# Tuning an antibody Fv against a Bacillota post-transcriptional regulator

The target is a post-transcriptional regulator from Bacillota, or possibly one domain of it: MGKDYSMNQSTFDFIIEYEKDIASGKLVTVDELIKLFEKSRYYNAIIKTYAKTPHSSIWYALKRSGNWERVKPGLYQRT

The starting Fv has heavy (HC) and light (LC) chains, each numbered sequentially: VH: EVQLEESGGGLVTPGGSLRLSCAASGYTLSSYDMSWVRQTPEKRLEWVAFISHNGDYKSYPDTVKGRFTISRDDAKNTLYLQMSSLQSEDTAMYYCTREEEDSGDYWGRGTTLTVSS VL: QAVVTQESALTTSPGETVTLTCRSSTGAVALDDHANWVQEKPDHLFTGLIGATNSRSAGVPVRFSGSLIGGKAALTITGAQTEDEAIYFCALNYIRYVVFGGGTKLTVL

Predicted complex (target, then binder):
């Protein structure tokens, strides 16, 4: 794992790891995912210098993984 | 200087096939997700394909699913759109776009596809 | 499925502030819909302006800003200039598919 991840790379790596153990049909909110990301090893000193929350980055990670569907705004289901 | 250049458009009869290409320069294709967007003669924009940076996820609207395939060749810094079973409704100007944090920040100048008998 | 609706046309003058809106048939536009804005100028010149509701793309003048207002996505041009005459499209991103609005023709007189 490289040291100088962008926010988008860090959240993507987090989501790929997180989703591995999540059963099809499980529901999660973006807010829950943000909290888990911020407690993860992917949330490092460089990422903490960003002025904005990782909301859009987590959203983009969900899109890029292809393993989630939106149930309603802010709520996603593992496929 | 980021630039995207589409090519491969032309006149095709219904049922035909065609492959569009998008040559990227000024950046490394493998670092970005990419999309194809088309503008119809009625001037409406329609998203037609998305491919993730690593190629593992692709998506299409129902209108083209099963007929269009997006692909990337990162060694050639080139994006492709393979189109088959073309219909008159596919007539449009086709653009490739670079996705930056969920939006197409750079667009090519487009290549025209006309499907007509 | 979702229909995204924009004003067909708006007219403004140099120096004025104008706001373009983007409405979803499925309900209020949320941050999670990741509204983005694209400018089309003559001869099919498309430029991305705003992504993720309010994030300005590199090189885009600061007079362009994005927001959510009254359940709609909004593009505001503060101090419009004659070169801002263009067609502006919004798009909403629903993760697995993207829907564009019909575009707003902005005239600057």
């Amino acid at each position: 794992m490289g040291k100088d991840y962008s926010m988008n790379q860090s959240t993507f790596d987090f989501i790929i790891e997180y989703e591995k153990d999540i059963a099809s049909g499980k529901l999660v909110t973006v807010d829950e995912l943000i909290k888990l990301f911020e407690k993860s090893r992917y949330y490092n000193a460089i990422i903490k210098t960003y002025a904005k929350t990782p909301h859009s980055s987590i959203w983009y990670a969900l899109k890029r993984s292809g393993n989630w569907e939106r149930v309603k705004p802010g709520l996603y289901q593992r496929t | 200087e980021v630039q995207l250049e589409e090519s491969g458009g032309g006149l095709v009869t219904p049922g035909g096939s065609l492959r569009l290409s998008c040559a990227a320069s000024g950046y490394t294709l493998s670092s970005y997700d990419m999309s194809w967007v088309r503008q119809t003669p009625e001037k409406r924009l329609e998203w037609v394909a998305f491919i993730s940076h690593n190629g593992d996820y692709k998506s299409y609207p129902d209108t083209v699913k099963g007929r269009f395939t997006i692909s990337r060749d990162d060694a050639k810094n080139t994006l492709y759109l393979q189109m088959s079973s073309l219909q008159s409704e596919d007539t449009a100007m086709y653009y490739c776009t670079r996705e930056e944090e969920d939006s197409g920040d750079y667009w090519g100048r487009g290549t025209t596809l006309t499907v007509s008998s | 499925q979702a229909v995204v609706t924009q004003e067909s046309a708006l007219t403004t003058s140099p120096g004025e502030t104008v706001t373009l809106t983007c409405r979803s048939s499925t309900g209020a536009v949320a941050l999670d819909d990741h509204a983005n804005w694209v400018q089309e100028k003559p001869d099919h010149l498309f430029t991305g302006l705003i992504g993720a509701t309010n994030s300005r793309s590199a090189g885009v003048p600061v007079r362009f800003s994005g927001s959510l207002i009254g359940g709609k996505a909004a593009l505001t041009i503060t101090g419009a200039q004659t070169e801002d005459e263009a067609i502006y499209f919004c798009a909403l991103n629903y993760i697995r598919y993207v829907v564009f609005g019909g575009g707003t023709k902005l005239t600057v007189l």

All structures and binding effects here, however plausible, are computed rather than measured.

## LC Asp32→Leu and LC Asp33→Asn

Both aspartates form salt bridges with target Arg70, and LC Asp32 also hydrogen-bonds to target Trp59, Gly74 and Tyr76. How does this variant compare with the starting design?

Result: It probably binds far worse, so the start remains the template, the best design so far. No reliable pose emerges, possibly because Arg70 loses both acidic partners.

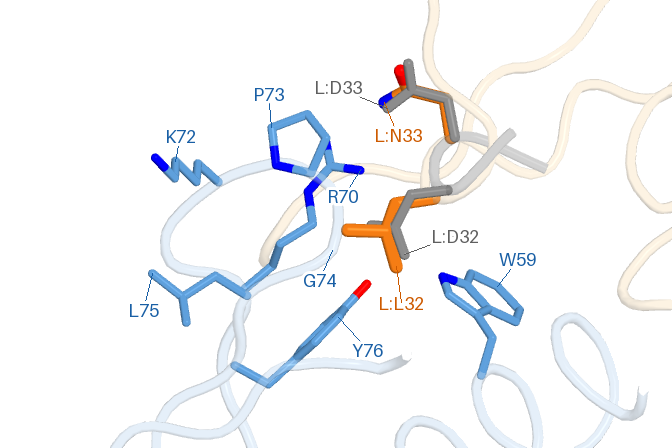
LC Asp32→Leu and Asp33→Asn are overlaid on the template's pose (old side chains gray, new orange) near target Trp59, Arg70 and Tyr76 (blue). In every panel, a dashed line is a polar contact in that particular model; the description keeps to bonds found in a majority of the models.

## HC Glu101→Thr and LC Asp33→Tyr

HC Glu101 pairs with target Lys52, and LC Asp33 with target Arg70. Does the variant hold on as well as before?

Result: No, its predicted hold is far weaker, and its placement is uncertain. Removing two salt bridges is a plausible cause, though their contributions cannot be separated.

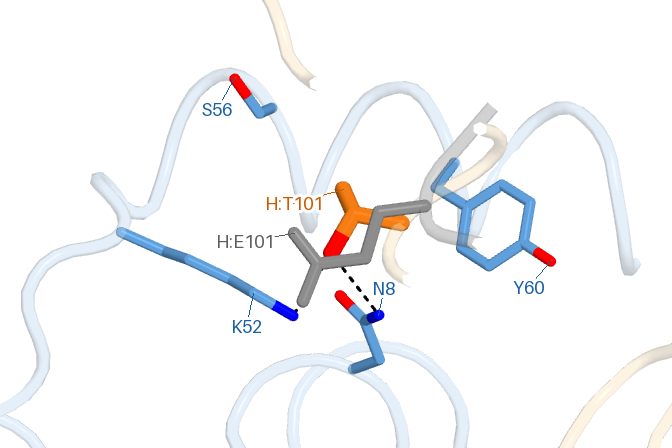
HC Glu101→Thr is shown with target Lys52, Ser56 and Tyr60.

## HC Tyr57→Ile and LC Ile95→Thr

HC Tyr57 rests on target Gly66, while LC Ile95 nestles among target Trp59, Lys63 and Tyr76. What outcome would you anticipate?

Result: A steep decline in predicted binding, with no dependable pose. The smaller, polar threonine may fill that aromatic patch poorly, and losing the tyrosine could also matter.

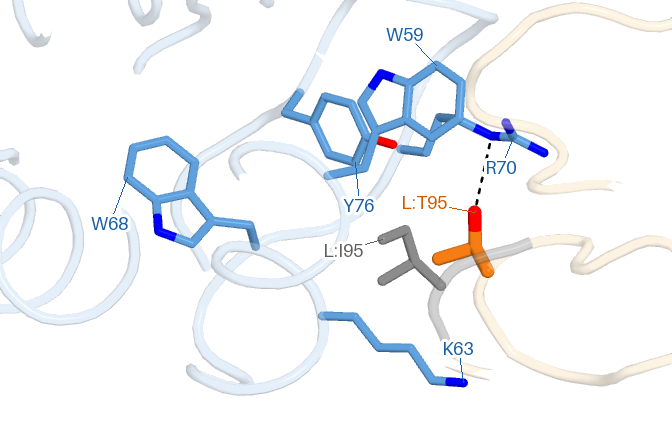
LC Ile95→Thr is shown with target Trp59, Lys63 and Tyr76.

## LC Arg96→Asn and LC Val98→Ile

LC Arg96 pairs with target Glu69 and hydrogen-bonds to the target backbone at Gly66 and Trp68. LC Val98 grazes target Lys63. Would these mutations disrupt binding?

Result: No, modelled binding looks undisturbed, and the template stays. The asparagine only brushes target Trp68, Glu69 and Arg70, and the isoleucine still grazes Lys63. The arginine's bonds therefore seem dispensable.

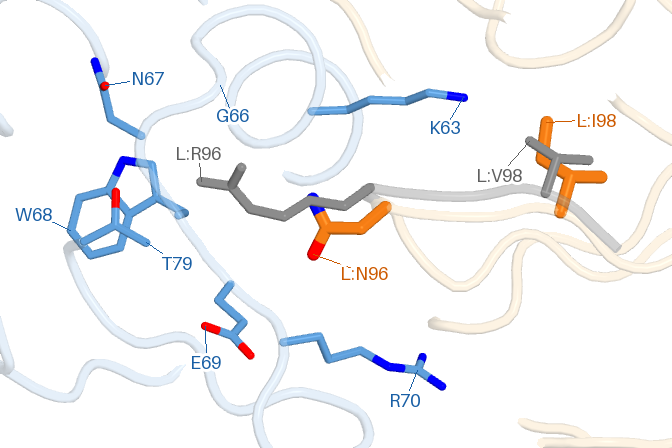
LC Arg96→Asn and Val98→Ile appear with target Lys63, Trp68 and Glu69.

## HC Phe50→Leu and LC Asp33→Ser

HC Phe50 lies against target Lys63, and LC Asp33 pairs with target Arg70. Are these mutations a good idea or a bad one?

Result: A bad one, as predicted binding drops sharply and no convincing complex forms. Every variant lacking LC Asp33 fares badly, suggesting that its charge matters, although each carries a second mutation.

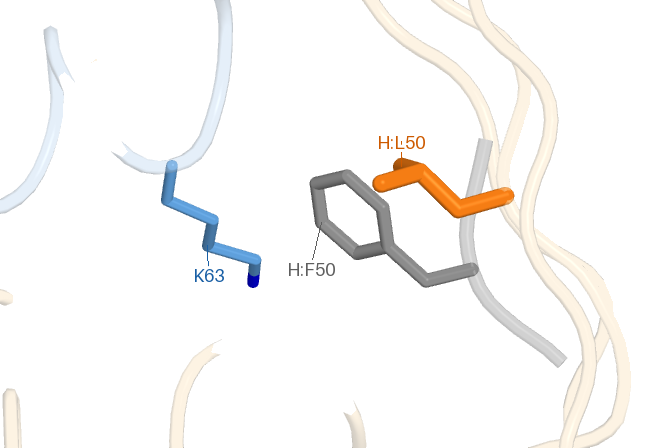
HC Phe50→Leu is shown beside target Lys63.

## LC Asp32→Lys

LC Asp32, in CDR-L1, bonds to target Trp59, Arg70, Gly74 and Tyr76. Could you say whether lysine here improves affinity?

Result: No, predicted affinity falls steeply, leaving no trustworthy pose. A long, positive side chain probably crowds this site and repels Arg70.

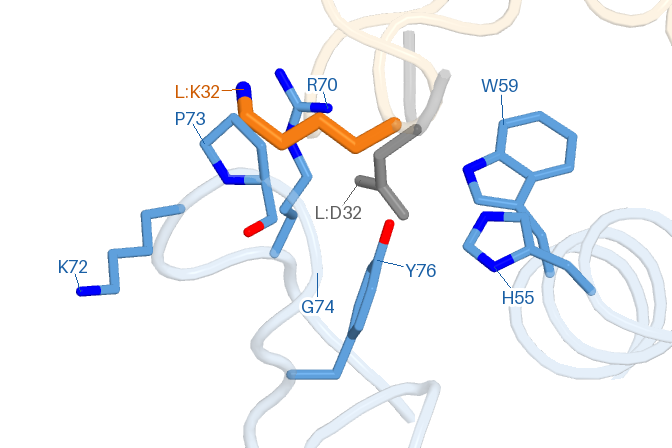
LC Asp32→Lys is overlaid on the template's pose near target Trp59, Arg70 and Tyr76.

## HC Phe50→Tyr and HC Ser103→Glu

HC Phe50 leans on target Lys63, while HC Ser103 makes no lasting target contact. How does this variant compare with the template?

Result: It probably binds far better, and it becomes the template. The tyrosine still leans on Lys63, and the glutamate finds no steady partner. In CDR-H3, HC Glu99 gains a salt bridge to Lys63, while HC Glu100 and Asp102 gain hydrogen bonds to target Tyr60 and Ser56, respectively. Despite some lost contacts, the loop may settle more favorably, though neither mutation can take sole credit.

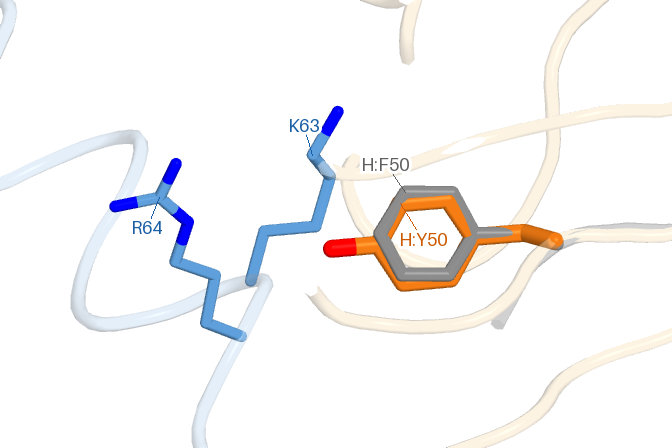
HC Phe50→Tyr is shown with target Lys63 and Arg64.

## HC Asp102→His and LC Ala30→Ile

HC Asp102 hydrogen-bonds to target Ser56, and LC Ala30 touches target Pro73. Does the variant keep the template's grip?

Result: No, it is predicted to hold less well. The histidine has no stable contact, while the isoleucine still touches Pro73. Losing the Ser56 bond may outweigh hydrogen bonds gained elsewhere.

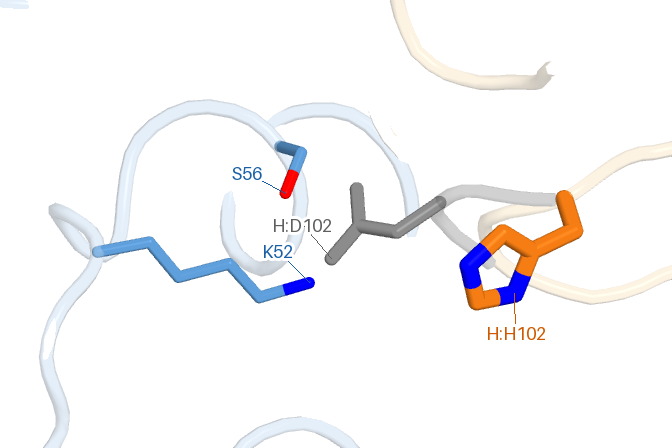
HC Asp102→His appears with target Lys52 and Ser56.

## HC His53→Tyr

HC His53, in CDR-H2, sits against target Phe12 and Arg64. What would you expect from tyrosine here?

Result: An improvement in predicted binding, making this the template. Tyrosine keeps both contacts and adds a hydrogen bond to target Gln9. Its longer reach likely lets the hydroxyl bond while the ring stays packed.

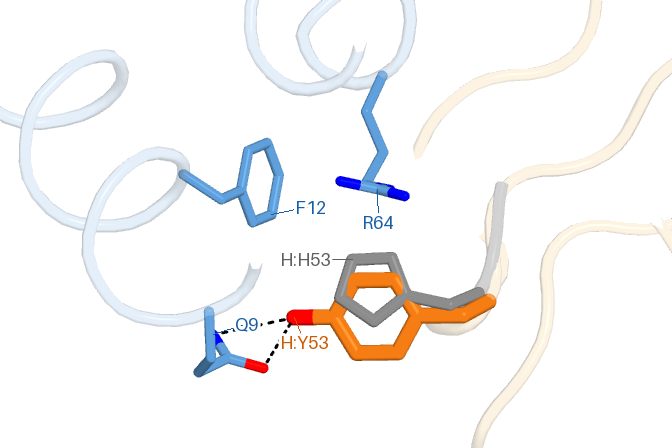
HC His53→Tyr is shown with target Gln9, Phe12 and Arg64.

## HC Asp33→Asn and HC Tyr53→Ala

HC Asp33 forms a salt bridge with target Arg64, and HC Tyr53 contacts target Gln9, Phe12 and Arg64. Would this pair disturb binding?

Result: Yes, modelled binding is badly disrupted. Both new residues merely skim Arg64, which probably suffers from losing a countercharge and an aromatic neighbor together.

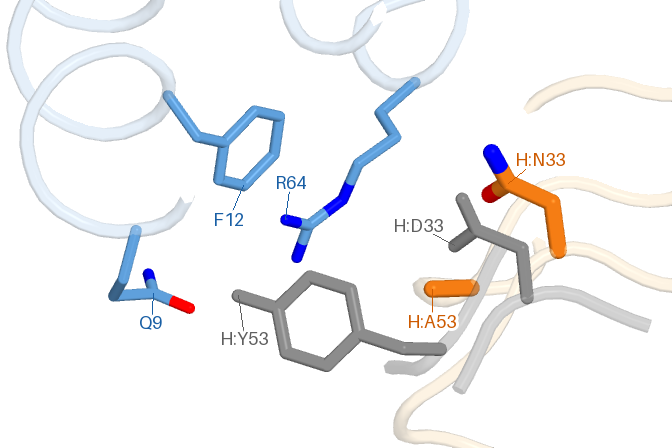
HC Asp33→Asn and Tyr53→Ala appear with target Gln9, Phe12 and Arg64.

## HC Asp33→Gln and HC Glu99→Asp

HC Asp33 pairs with target Arg64, and HC Glu99 with target Lys63. Is this a good move or a bad one?

Result: A bad one, with a large drop in predicted binding. Glutamine lies against Lys63 and Arg64 without a salt bridge, while the new aspartate keeps the Lys63 bridge and bonds to target Tyr60. The missing charge pair may be responsible, along with lost hydrogen bonds to target Asn8 and Gln9.

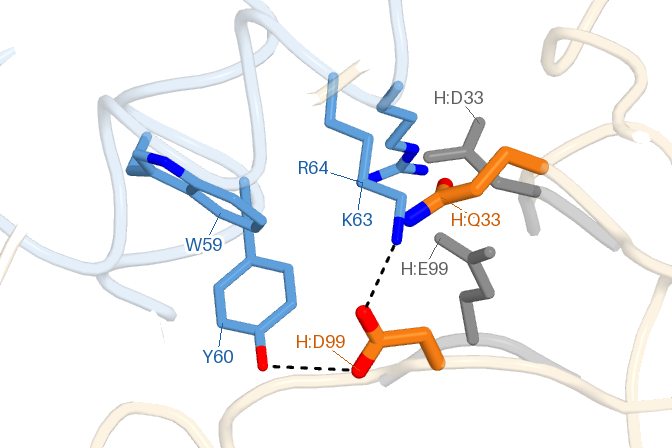
HC Asp33→Gln and Glu99→Asp appear near target Tyr60, Lys63 and Arg64, with the template overlaid on the variant's pose.

## HC Tyr53→Ser and LC Tyr94→Trp

HC Tyr53 engages target Gln9, Phe12 and Arg64, whereas LC Tyr94 hardly reaches target Arg70. Can you tell whether affinity improves?

Result: No, predicted affinity drops. Tryptophan settles against Arg70, but serine retains only a faint contact with Arg64. The added packing apparently cannot replace the ring at HC position 53.

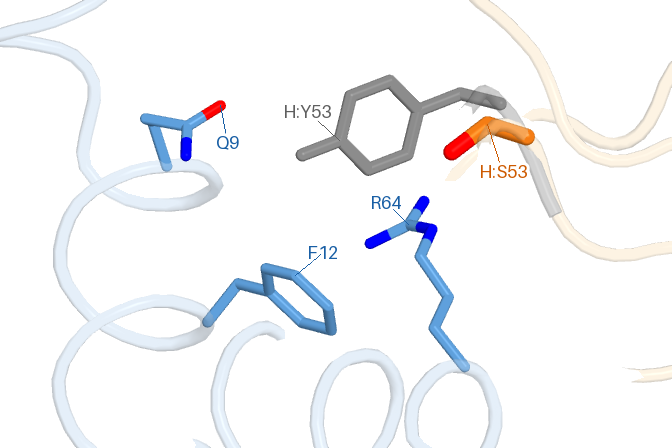
HC Tyr53→Ser is shown with target Gln9, Phe12 and Arg64.

## HC Asp33→Phe and HC Ser52→Gly

HC Asp33 pairs with target Arg64, which HC Ser52 lightly touches. How does this variant measure up?

Result: It probably underperforms the template. Phenylalanine rests on target Lys63 and Arg64, glycine makes no steady contact, and HC Tyr53 loses target Gln9 and Phe12. The bulky ring may unsettle its neighbors while sacrificing the salt bridge.

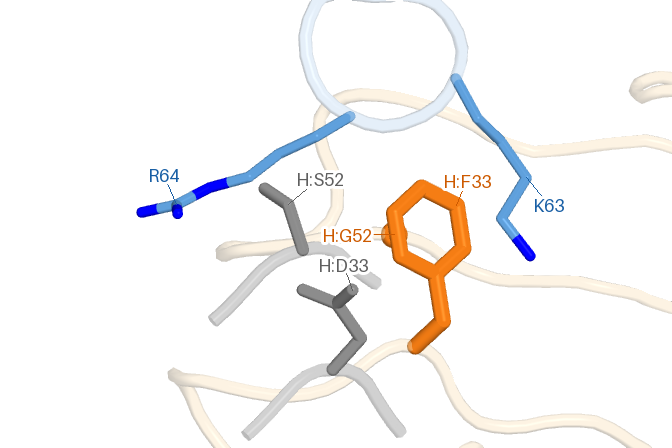
HC Asp33→Phe and Ser52→Gly appear with target Lys63 and Arg64.

## LC His34→Arg and LC Asn93→Asp

LC His34 lies along a target helix at Ser56, Trp59 and Tyr60, and LC Asn93 also touches Trp59. Does the variant hold on as well as before?

Result: Yes, it is predicted to hold even better and becomes the template. Arginine hydrogen-bonds to Ser56 while lying against both aromatic rings. Aspartate keeps the Trp59 contact and adds a salt bridge to target Lys63. Either or both may help by adding polar bonds without giving up that packing.

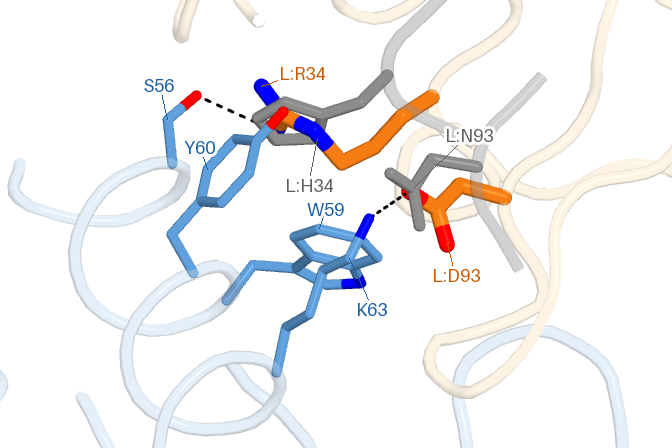
LC His34→Arg and Asn93→Asp appear with target Ser56, Trp59, Tyr60 and Lys63.

## LC Asp32→Ser

In this template, LC Asp32 touches target His55 and hydrogen-bonds to target Trp59 and Tyr76. What would you anticipate from serine?

Result: Essentially no change in predicted binding, so the template stays. Serine preserves the hydrogen bonds, some through backbone atoms. With the aspartate no longer bridging to target Arg70, small size and polarity seem sufficient.

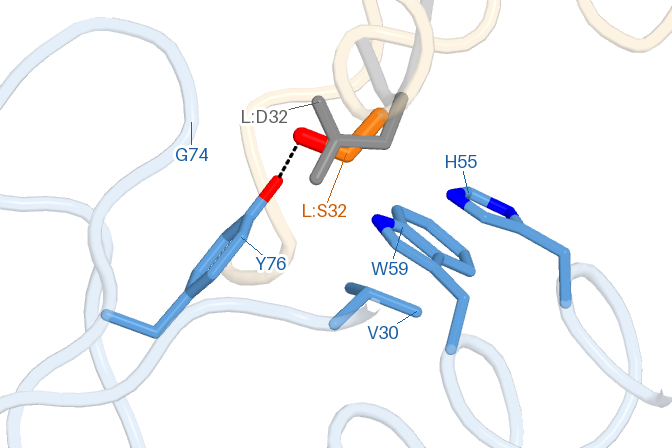
LC Asp32→Ser is shown with target His55, Trp59 and Tyr76.

## HC Tyr50→Gly and LC Arg96→Leu

HC Tyr50 leans on target Lys63, while LC Arg96 bonds to the backbone of target Gly66 and touches target Glu69. Would these mutations disrupt binding?

Result: Yes, predicted binding is severely disrupted, and the pose is unresolved. Since asparagine is tolerated at LC position 96 in an earlier template, losing the tyrosine ring seems the likelier cause, though leucine may contribute.

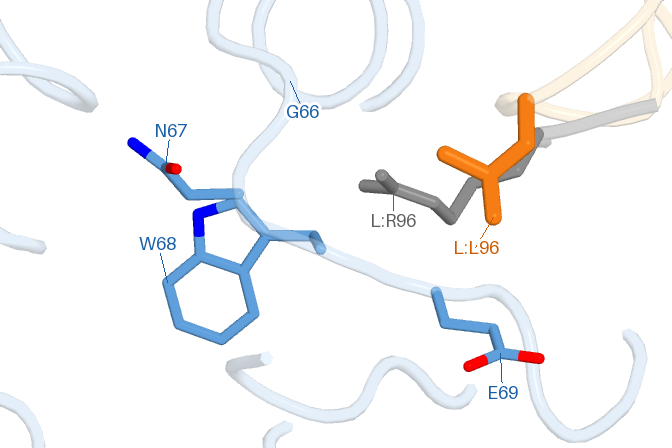
LC Arg96→Leu is shown with target Gly66, Trp68 and Glu69.

## What this target wants from a binder

The best design carries HC Phe50→Tyr, His53→Tyr and Ser103→Glu with LC His34→Arg and Asn93→Asp, and is predicted to bind far better than the start: VH: EVQLEESGGGLVTPGGSLRLSCAASGYTLSSYDMSWVRQTPEKRLEWVAYISYNGDYKSYPDTVKGRFTISRDDAKNTLYLQMSSLQSEDTAMYYCTREEEDEGDYWGRGTTLTVSS VL: QAVVTQESALTTSPGETVTLTCRSSTGAVALDDRANWVQEKPDHLFTGLIGATNSRSAGVPVRFSGSLIGGKAALTITGAQTEDEAIYFCALDYIRYVVFGGGTKLTVL

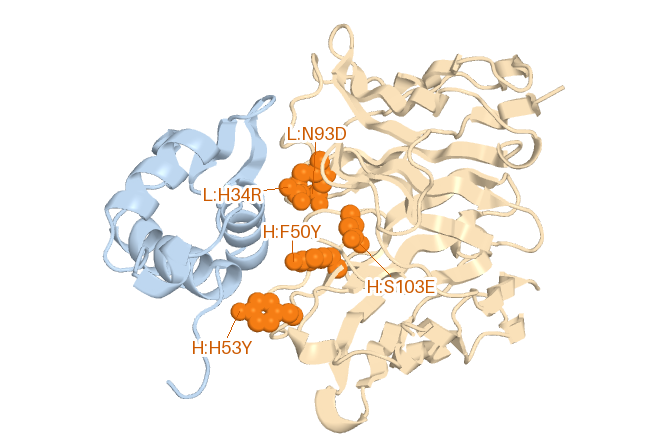
The final complex shows the target in pale blue and the binder in pale orange, with mutated side chains as orange spheres.

The predictions favor acids facing the target's basic residues: HC Asp33 at Arg64, HC Glu99 and LC Asp93 at Lys63, HC Glu101 and Asp102 at Lys52, and LC Asp33 at Arg70. They also favor tyrosines at HC positions 50 and 53, with LC Arg34 and the hydrophobic LC Ile95 against target Trp59. LC position 32 suits a small polar residue, and LC position 96 tolerates asparagine.

Much of this evidence comes from paired mutations, but the predictions argue against neutralizing position 33 in either chain, shrinking the packing residues, or placing a long, positive side chain at LC position 32.